Designing a minibinder against phosphoglycolate phosphatase

The surface covered by this minibinder, on a phosphoglycolate phosphatase from Eubacteriales, was made of several helical segments and a neighboring loop. It mixed aromatic and aliphatic side chains with charged ones of both signs.

Target sequence: MYQYILFDVDGTLSDSREGITKSVQYALSKLGVEETDPKRLELYVGPPLIDSFTEIAGLSLEEARQGVIYYREYFSKYGIHQNRMFDGVPRMLEQLKAAGKVLATATCKAEPYLMETLKMFGLTEYFDYICGGSLDESCRTKDQVIAKVLRQMSLSEEEKKKVLMVGDRKHDVEGAAVHGIPCLGLSMGFAPEGELQNAGAIAVVDTLEEVVRFILGQEGCAAEKS

Starting binder, 93 residues: GRRERRERREEEIEREMEEVIEQAREEEERGDVRGALEFLAEILEEMTPEEREYALLVFIRNSGELLNFETHVLLMSVANLFALGDPFESVFQ

Co-folded model of the target and the binder:
């Protein structure tokens, strides 16, 4: 019986493969690192940039900080326009709003880029709360972003039991788990096979239509329990 | 109220950022955007961290089609210096 639905953005609402991977490739090139494998570049879609630069590219923290600066040079001008909304997103959000759900974003994407992305997709009005990472990286991990969302929602402990995270990467599952929040995994995004299940997603679905059925099938205003 | 003050402040930031971008556009024709960089630094210095994030949003929204990449990078360098601070200082201090 979920009332408060938190959405990741990249890989869940937005097909951000092109924009993020090109921005990462630009940043790595500026640091003298050539990465041409699309599958390795796709691992950067979702997690905090600093963590990805250190863990995937093996960069030092100082190099990763500079990588974020280079990434933002390209992303702020080109990469942000190289993202596309997944088909079916507005329909999903409309169905959930019509059912009285409270919708929020919870993404590691920095909030200025998040706000522009939502505007470009025409999605801003669907969300009651729009939360992302901070530009200074003081709020950068999924668990930190979810903490921000929960503070803005000012939920009671009883209401917090009705929160569901929807995301496409293990970081969504793990970040929600820090707060005792279950995560519905969406396999159409960018996770390696098995990642969502291994991280402990309460279910994994393949389509946005299935996301809606999962959320609304768990509840009915006058319907019987599942 | 608080909502109205925030909206008026955001409108002020929008006007200032649009002026920075227009000045940068004019100056890049001369190959020297120093005036626009100094103007951006001046207005960012007076902003809170939250206001700097909004200023960056306005910049992202309006600069991509108006400025060449070199000018864009220079303005982003100023924004990084003032609006972002040292994004990792809190982790290591």
């Amino acid at each position: 019986m979920y009332q408060y639905i938190l959405f990741d953005v990249d890989g869940t609402l937005s097909d951000s493969r092109e924009g993020i991977t090109k921005s990462v490739q630009y940043a790595l090139s500026k640091l003298g690192v050539e990465e041409t494998d699309p599958k390795r570049l796709e691992l950067y879609v979702g997690p905090p940039l600093i963590d990805s630069f250190t863990e995937i590219a093996g960069l030092s923290l100082e190099e990763a900080r500079q990588g974020v600066i280079y990434y933002r040079e390209y992303f702020s001008k080109y990469g942000i326009h190289q993202n596309r909304m997944f088909d079916g997103v507005p329909r999903m959000l409309e169905q959930l709003k019509a059912a009285g759900k409270v919708l929020a974003t919870a993404t590691c994407k920095a909030e200025p880029y998040l706000m522009e992305t939502l505007k470009m997709f025409g999605l801003t009005e669907y969300f009651d709360y729009i939360c992302g990472g901070s530009l200074d990286e003081s709020c950068r991990t999924k668990d930190q972003v979810i903490a921000k969302v929960l503070r803005q929602m000012s939920l009671s402990e009883e209401e917090k039991k009705k929160v569901l995270m929807v995301g496409d990467r293990k970081h969504d599952v793990e970040g929600a788990a820090v707060h005792g929040i279950p995560c519905l995994g969406l396999s159409m995004g960018f996770a390696p096979e098995g990642e969502l299940q291994n991280a402990g997603a309460i279910a994994v679905v393949d389509t946005l239509e299935e996301v809606v059925r999962f959320i609304l099938g768990q509840e009915g205003c006058a319907a019987e329990k599942s | 109220g608080r909502r109205e003050r925030r909206e008026r402040r955001e409108e002020e930031i929008e006007r200032e950022m649009e002026e920075v971008i227009e000045q940068a556009r004019e100056e890049e024709e001369r190959g020297d955007v120093r005036g626009a960089l100094e103007f951006l630094a001046e207005i960012l210095e007076e902003m809170t961290p939250e206001e700097r994030e909004y200023a960056l949003l306005v910049f992202i929204r309006n600069s991509g089609e108006l400025l060449n990449f070199e000018t864009h990078v220079l303005l982003m360098s100023v924004a990084n210096l003032f609006a972002l601070g040292d994004p990792f200082e809190s982790v290591f201090q």

All structures and outcomes here were computed rather than measured, with each effect judged by comparing predicted interfaces. Every step made one or two changes to the working design, meaning the best binder up to that point.

The first step combined F69P and L81M in the binder's helix 4, and the variant was predicted to bind far more weakly. The binder's F69 had rested against the target's Y26, K77 and Y78, whereas proline reached only K77. Binder position 81 made no lasting contact with either side chain. Losing the aromatic packing was the likelier cause, and proline can also disturb a helix, but the changes were not separated. The starting sequence remained the working design.

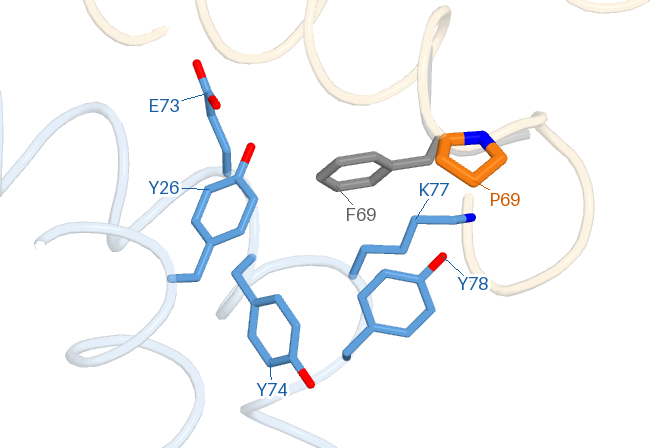
F69P beside the target's Y26, K77 and Y78, with the old side chain in gray, the new one in orange and target residues in blue. Only one of the repeated predictions is pictured each time, with dashes for its possible hydrogen bonds; the text counts only contacts that most of the models share.

Next came L56R with E89R, a pair expected to give a much weaker binder. In helix 3, the binder's L56 had lain against the target's P112 and L135, while its E89 had no stable partner on the target. The variant could not be placed reliably, so its contacts were unknown. A charged arginine plausibly suited that nonpolar patch poorly, though E89R may have contributed. Neither change was kept.

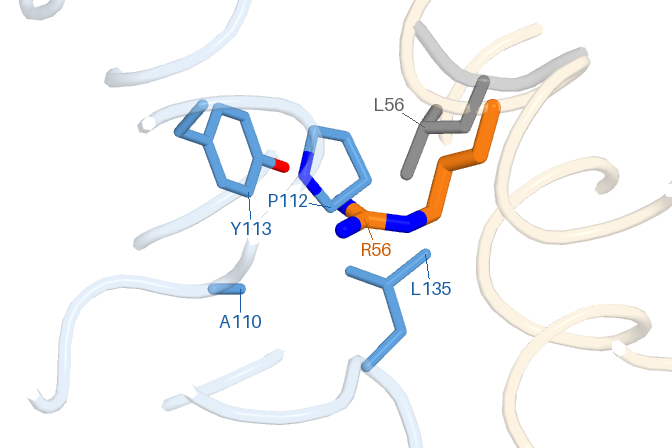
L56R near the target's P112, Y113 and L135, with the variant overlaid on the earlier design's pose.

With V73A and L84F, the binder was predicted to bind more tightly. Alanine touched the target's E73, as valine had. The binder's L84 had only grazed the target's R72, L135 and D136, but phenylalanine lay against R65, I69, D136 and E137 and formed a backbone hydrogen bond with R65. Elsewhere, the binder's F69 reached the target's Y74, its M76 met the target's E73, and its N80 hydrogen bonded to the target's R72. A smaller side chain at one point and a larger one further along may have seated helix 4 better, although neither could be credited alone. Both entered the working design.

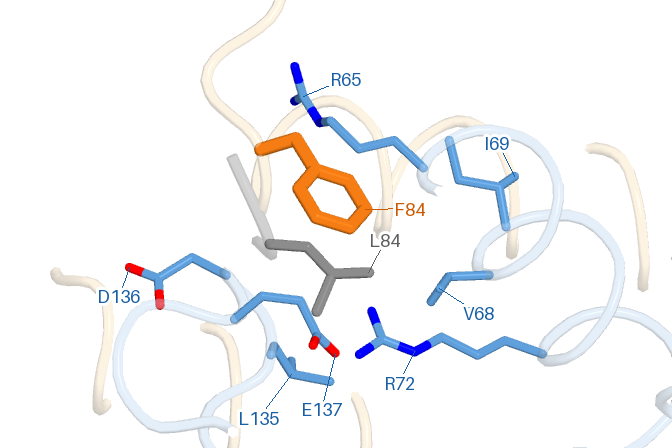
L84F among the target's R65, I69, D136 and E137, with the old binder overlaid on the new pose.

The step that introduced S77R and D86I yielded what was expected to be a stronger binder. The binder's S77 had scarcely reached the target's I69 and E73, while the longer arginine lay against E73 and formed a salt bridge with it. In the binder's loop, D86I gave up a salt bridge to the target's R65 for a glancing contact with its I69. The new charge pair may have outweighed the lost one, but the changes were only tested together. Both were carried forward.

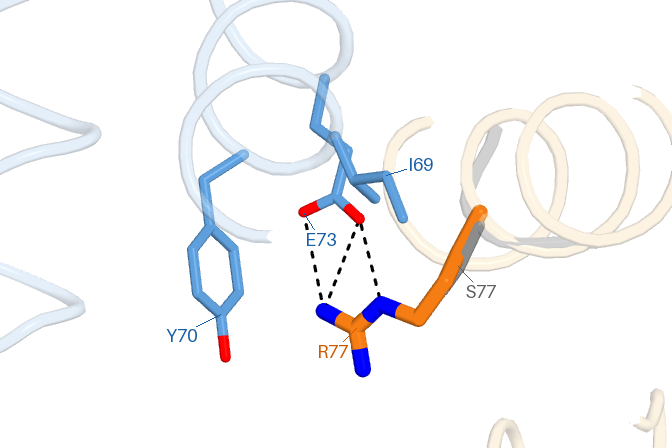
S77R with the target's I69, Y70 and E73.

F84I, made alone, was predicted to weaken binding. In the working design the binder's F84 spanned the target's V68, I69 and E137, and isoleucine kept V68 and I69 but lost E137. Being hydrophobic was apparently not enough here, and the ring probably supplied the reach to join the target's helix to its loop. Phenylalanine stayed.

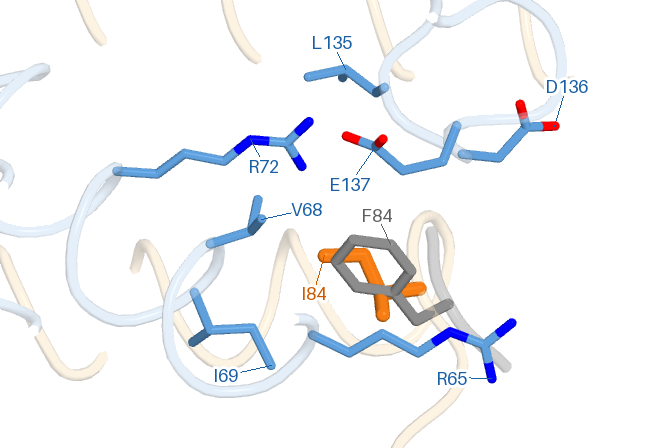
F84I near the target's V68, I69 and E137.

In helix 3, I60M and R61V together gave a design expected to be a weaker binder. Methionine touched the same target residues as isoleucine, namely S76, Y113 and E116. Valine still met the target's E116 but could not form the arginine's salt bridge, a loss that may have outweighed moving a positive charge away from the target's K119. The binder's L57 also lost the target's M115 and its M76 lost the target's R72, while its F84 gained the target's D136. The cost could not be assigned to one change, and both were dropped.

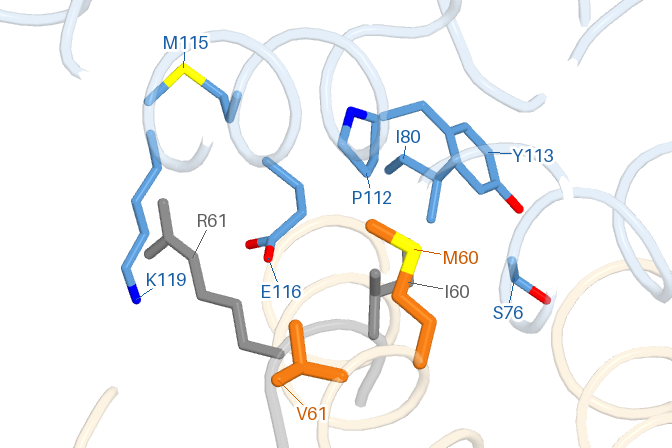
I60M and R61V facing the target's S76, Y113, E116 and K119.

The R61Y variant was predicted to bind more weakly. Tyrosine lay against the target's E116 and K119, but the salt bridge to E116 was gone, as were contacts from the binder's L57 to the target's E116 and from its M76 to the target's R72. This single change suggested that the charge pair was worth more than neutral packing, even with a lysine close by. The working design kept R61.

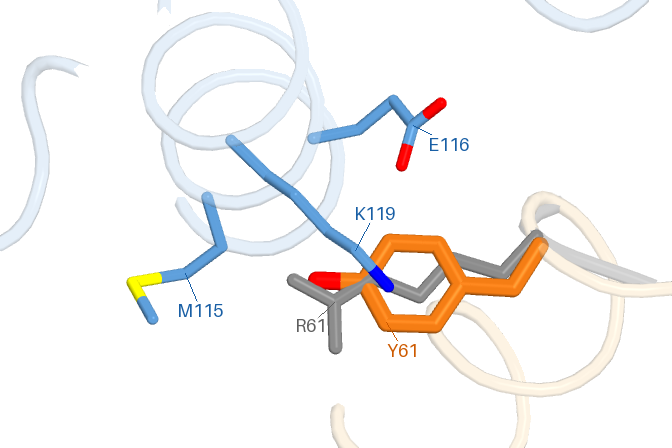
R61Y alongside the target's M115, E116 and K119.

M76T, in helix 4, was predicted to make the binder hold more tightly. Methionine had touched the target's R72, E73 and S76, and threonine touched only E73. The binder's H72 also lost its hydrogen bond to the target's S76, and its N80 lost contact with the target's I69. These contacts did not explain the gain, which showed that a design can touch less and still rank higher. T76 became part of the working design.

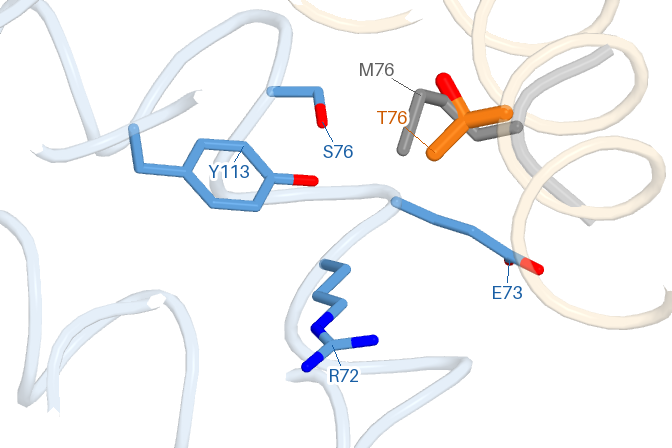
M76T opposite the target's R72, E73 and S76.

Pairing L56G with L57F produced what was expected to be a far weaker binder. The binder's L56 had nestled against the target's P112, Y113 and L135, whereas glycine only brushed P112. Phenylalanine kept the contacts of L57 with the target's P112, M115 and E116 and added K119. Among other shifts, the binder's H72 regained its hydrogen bond, but its R61 lost the salt bridge. Glycine both removes a side chain and tends to destabilize helices, making it the likelier culprit, though it was not tested alone. The pair was discarded.

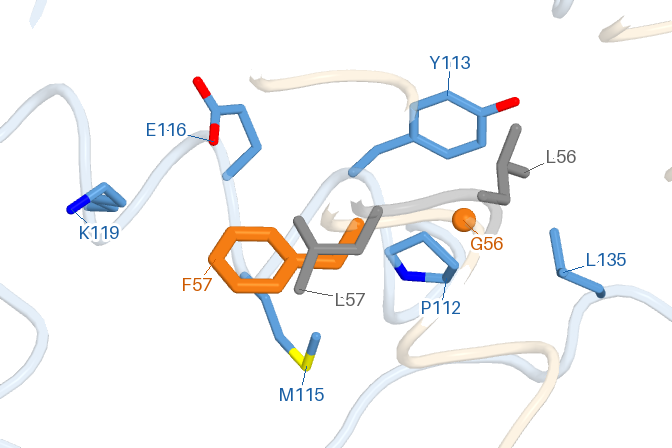
L56G and L57F with the target's P112, Y113, M115, E116 and L135.

After F69N and L81I, the design was predicted to bind more weakly. The binder's F69 had been surrounded by the target's Y26, E73, Y74, K77 and Y78. Asparagine retained only K77 and Y78, adding a hydrogen bond to the latter. Binder position 81 just skimmed the target's I69 before and after. The new hydrogen bond probably could not replace a ring set among tyrosines, although an effect of L81I was not excluded. The working design stood.

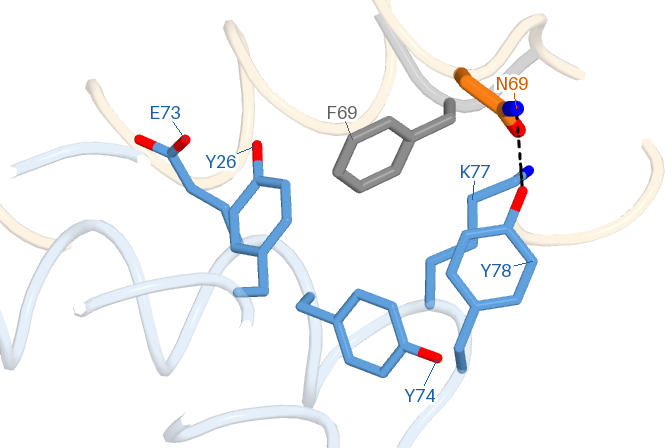
F69N among the target's Y26, Y74, K77 and Y78.

A73Y was expected to give a weaker binder. Alanine had touched only the target's E73, while tyrosine extended to Y26, Y74, K77 and Y78 as well. That was the patch used by the binder's F69, which now lost the target's Y26, E73 and Y74. The two rings, a helical turn apart, seemed to compete for one site, so the newcomer's contacts came at its neighbor's expense. Alanine was retained.

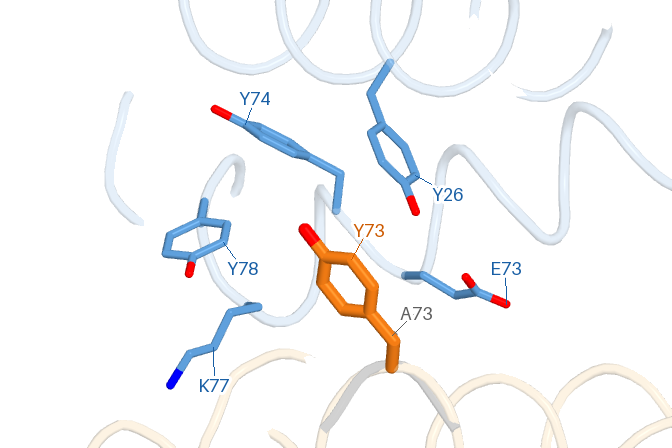
A73Y beside the target's Y26, E73, Y74, K77 and Y78.

The variant carrying I60L and H72S was predicted to bind about as tightly as the working design. There, the binder's I60 touched only the target's Y113, and leucine added S76, P112 and E116. The binder's H72 had leaned on the target's S76 and K77, while serine hardly reached K77. A gain may have offset a loss, or both changes may have mattered little. Neither was adopted.

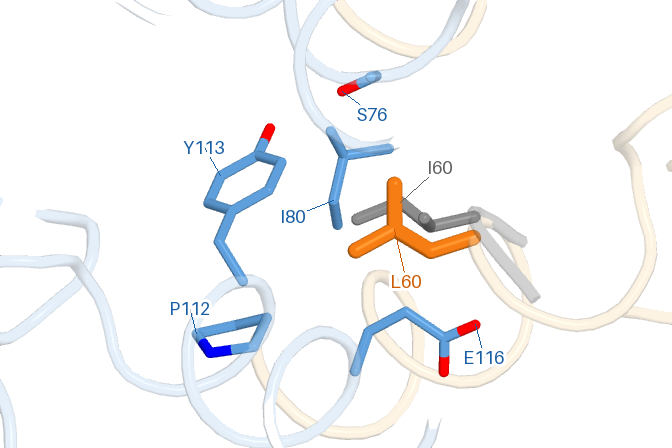
I60L near the target's S76, P112, Y113 and E116.

I60M, this time by itself, led to a design predicted to bind much more weakly. Methionine kept the target's Y113 and added S76 and L135. Helix 4 picked up some contacts too, but the binder's L57 lost the target's M115 and E116, and its R61 no longer packed against E116. The longer side chain may have nudged helix 3 away from that stretch of the target. The earlier variant containing I60M had also lost the M115 contact, though its penalty was smaller and its sequence differed elsewhere. Isoleucine remained.

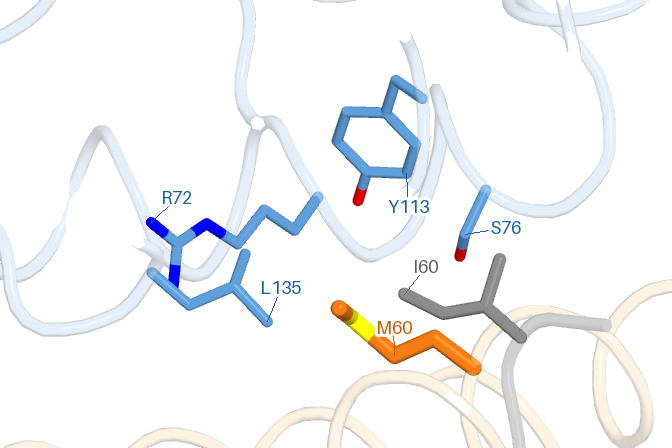
I60M with the target's S76, Y113 and L135, the old binder being overlaid on the new pose.

With L57K, the design was expected to be a weaker binder. Leucine had covered the target's P112, M115 and E116. Lysine kept P112 and M115 but lost E116, forming no salt bridge despite the opposite charge. A charged group was probably a poor match for the proline and methionine surface, and the change was rejected.

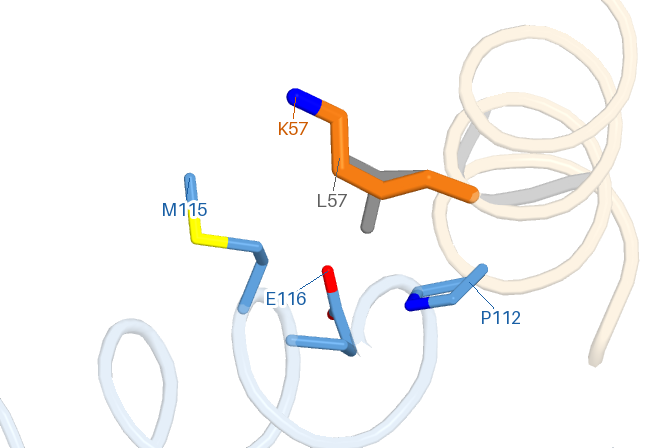
L57K facing the target's P112, M115 and E116.

F69Y together with A73L was predicted to weaken binding greatly. Beforehand, the binder's F69 had sat among the target's Y26, Y74 and Y78, with its A73 against the target's E73. No trustworthy placement emerged for the variant, so new contacts could not be read. Crowding by the added hydroxyl and the larger leucine would agree with the A73Y result, but this remained an inference. Both changes were set aside.

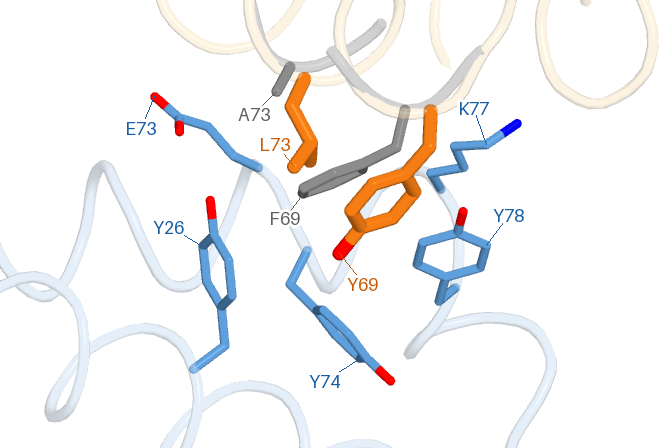
F69Y and A73L near the target's Y26, E73, Y74 and Y78, with the variant overlaid on the earlier design's pose.

The best design overall carried V73A, M76T, S77R, L84F and D86I. Its interface was modelled with confidence, and it was predicted to bind far more tightly than the start.

Final binder: GRRERRERREEEIEREMEEVIEQAREEEERGDVRGALEFLAEILEEMTPEEREYALLVFIRNSGELLNFETHALLTRVANLFAFGIPFESVFQ

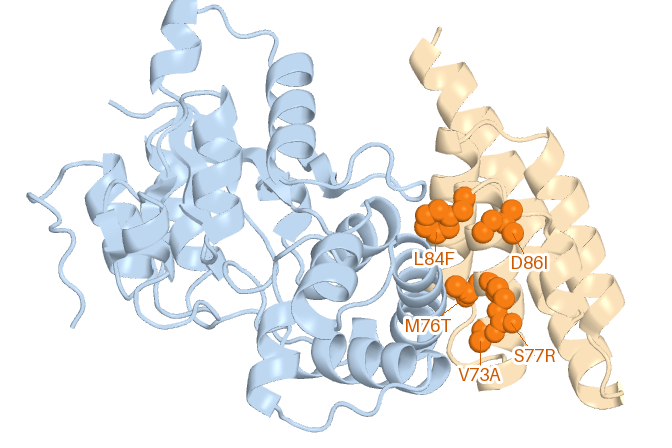
The whole final complex, with the target in pale blue, the binder in pale orange and side chains that differ from the start as orange spheres.

Taken together, the predictions favored a binder that laid two helices on this target. On helix 3, they favored leucines at 56 and 57 over the target's P112, M115 and L135, a branched aliphatic residue at 60 against its Y113, and arginine at 61 paired with its E116. On helix 4, they favored phenylalanine at 69 among the target's tyrosines and another at 84 reaching from its V68 and I69 to E137. Between those rings, the best design met the target's E73 with a small alanine at 73, a compact threonine at 76 and a salt-bridging arginine at 77.

The predictions disfavored charge at binder positions 56 or 57, glycine at 56, methionine at 60, neutral replacements at 61, replacement of either phenylalanine, and bulk at 73. The lessons for positions 56, 69 and 77 were less certain, because they rested on paired changes.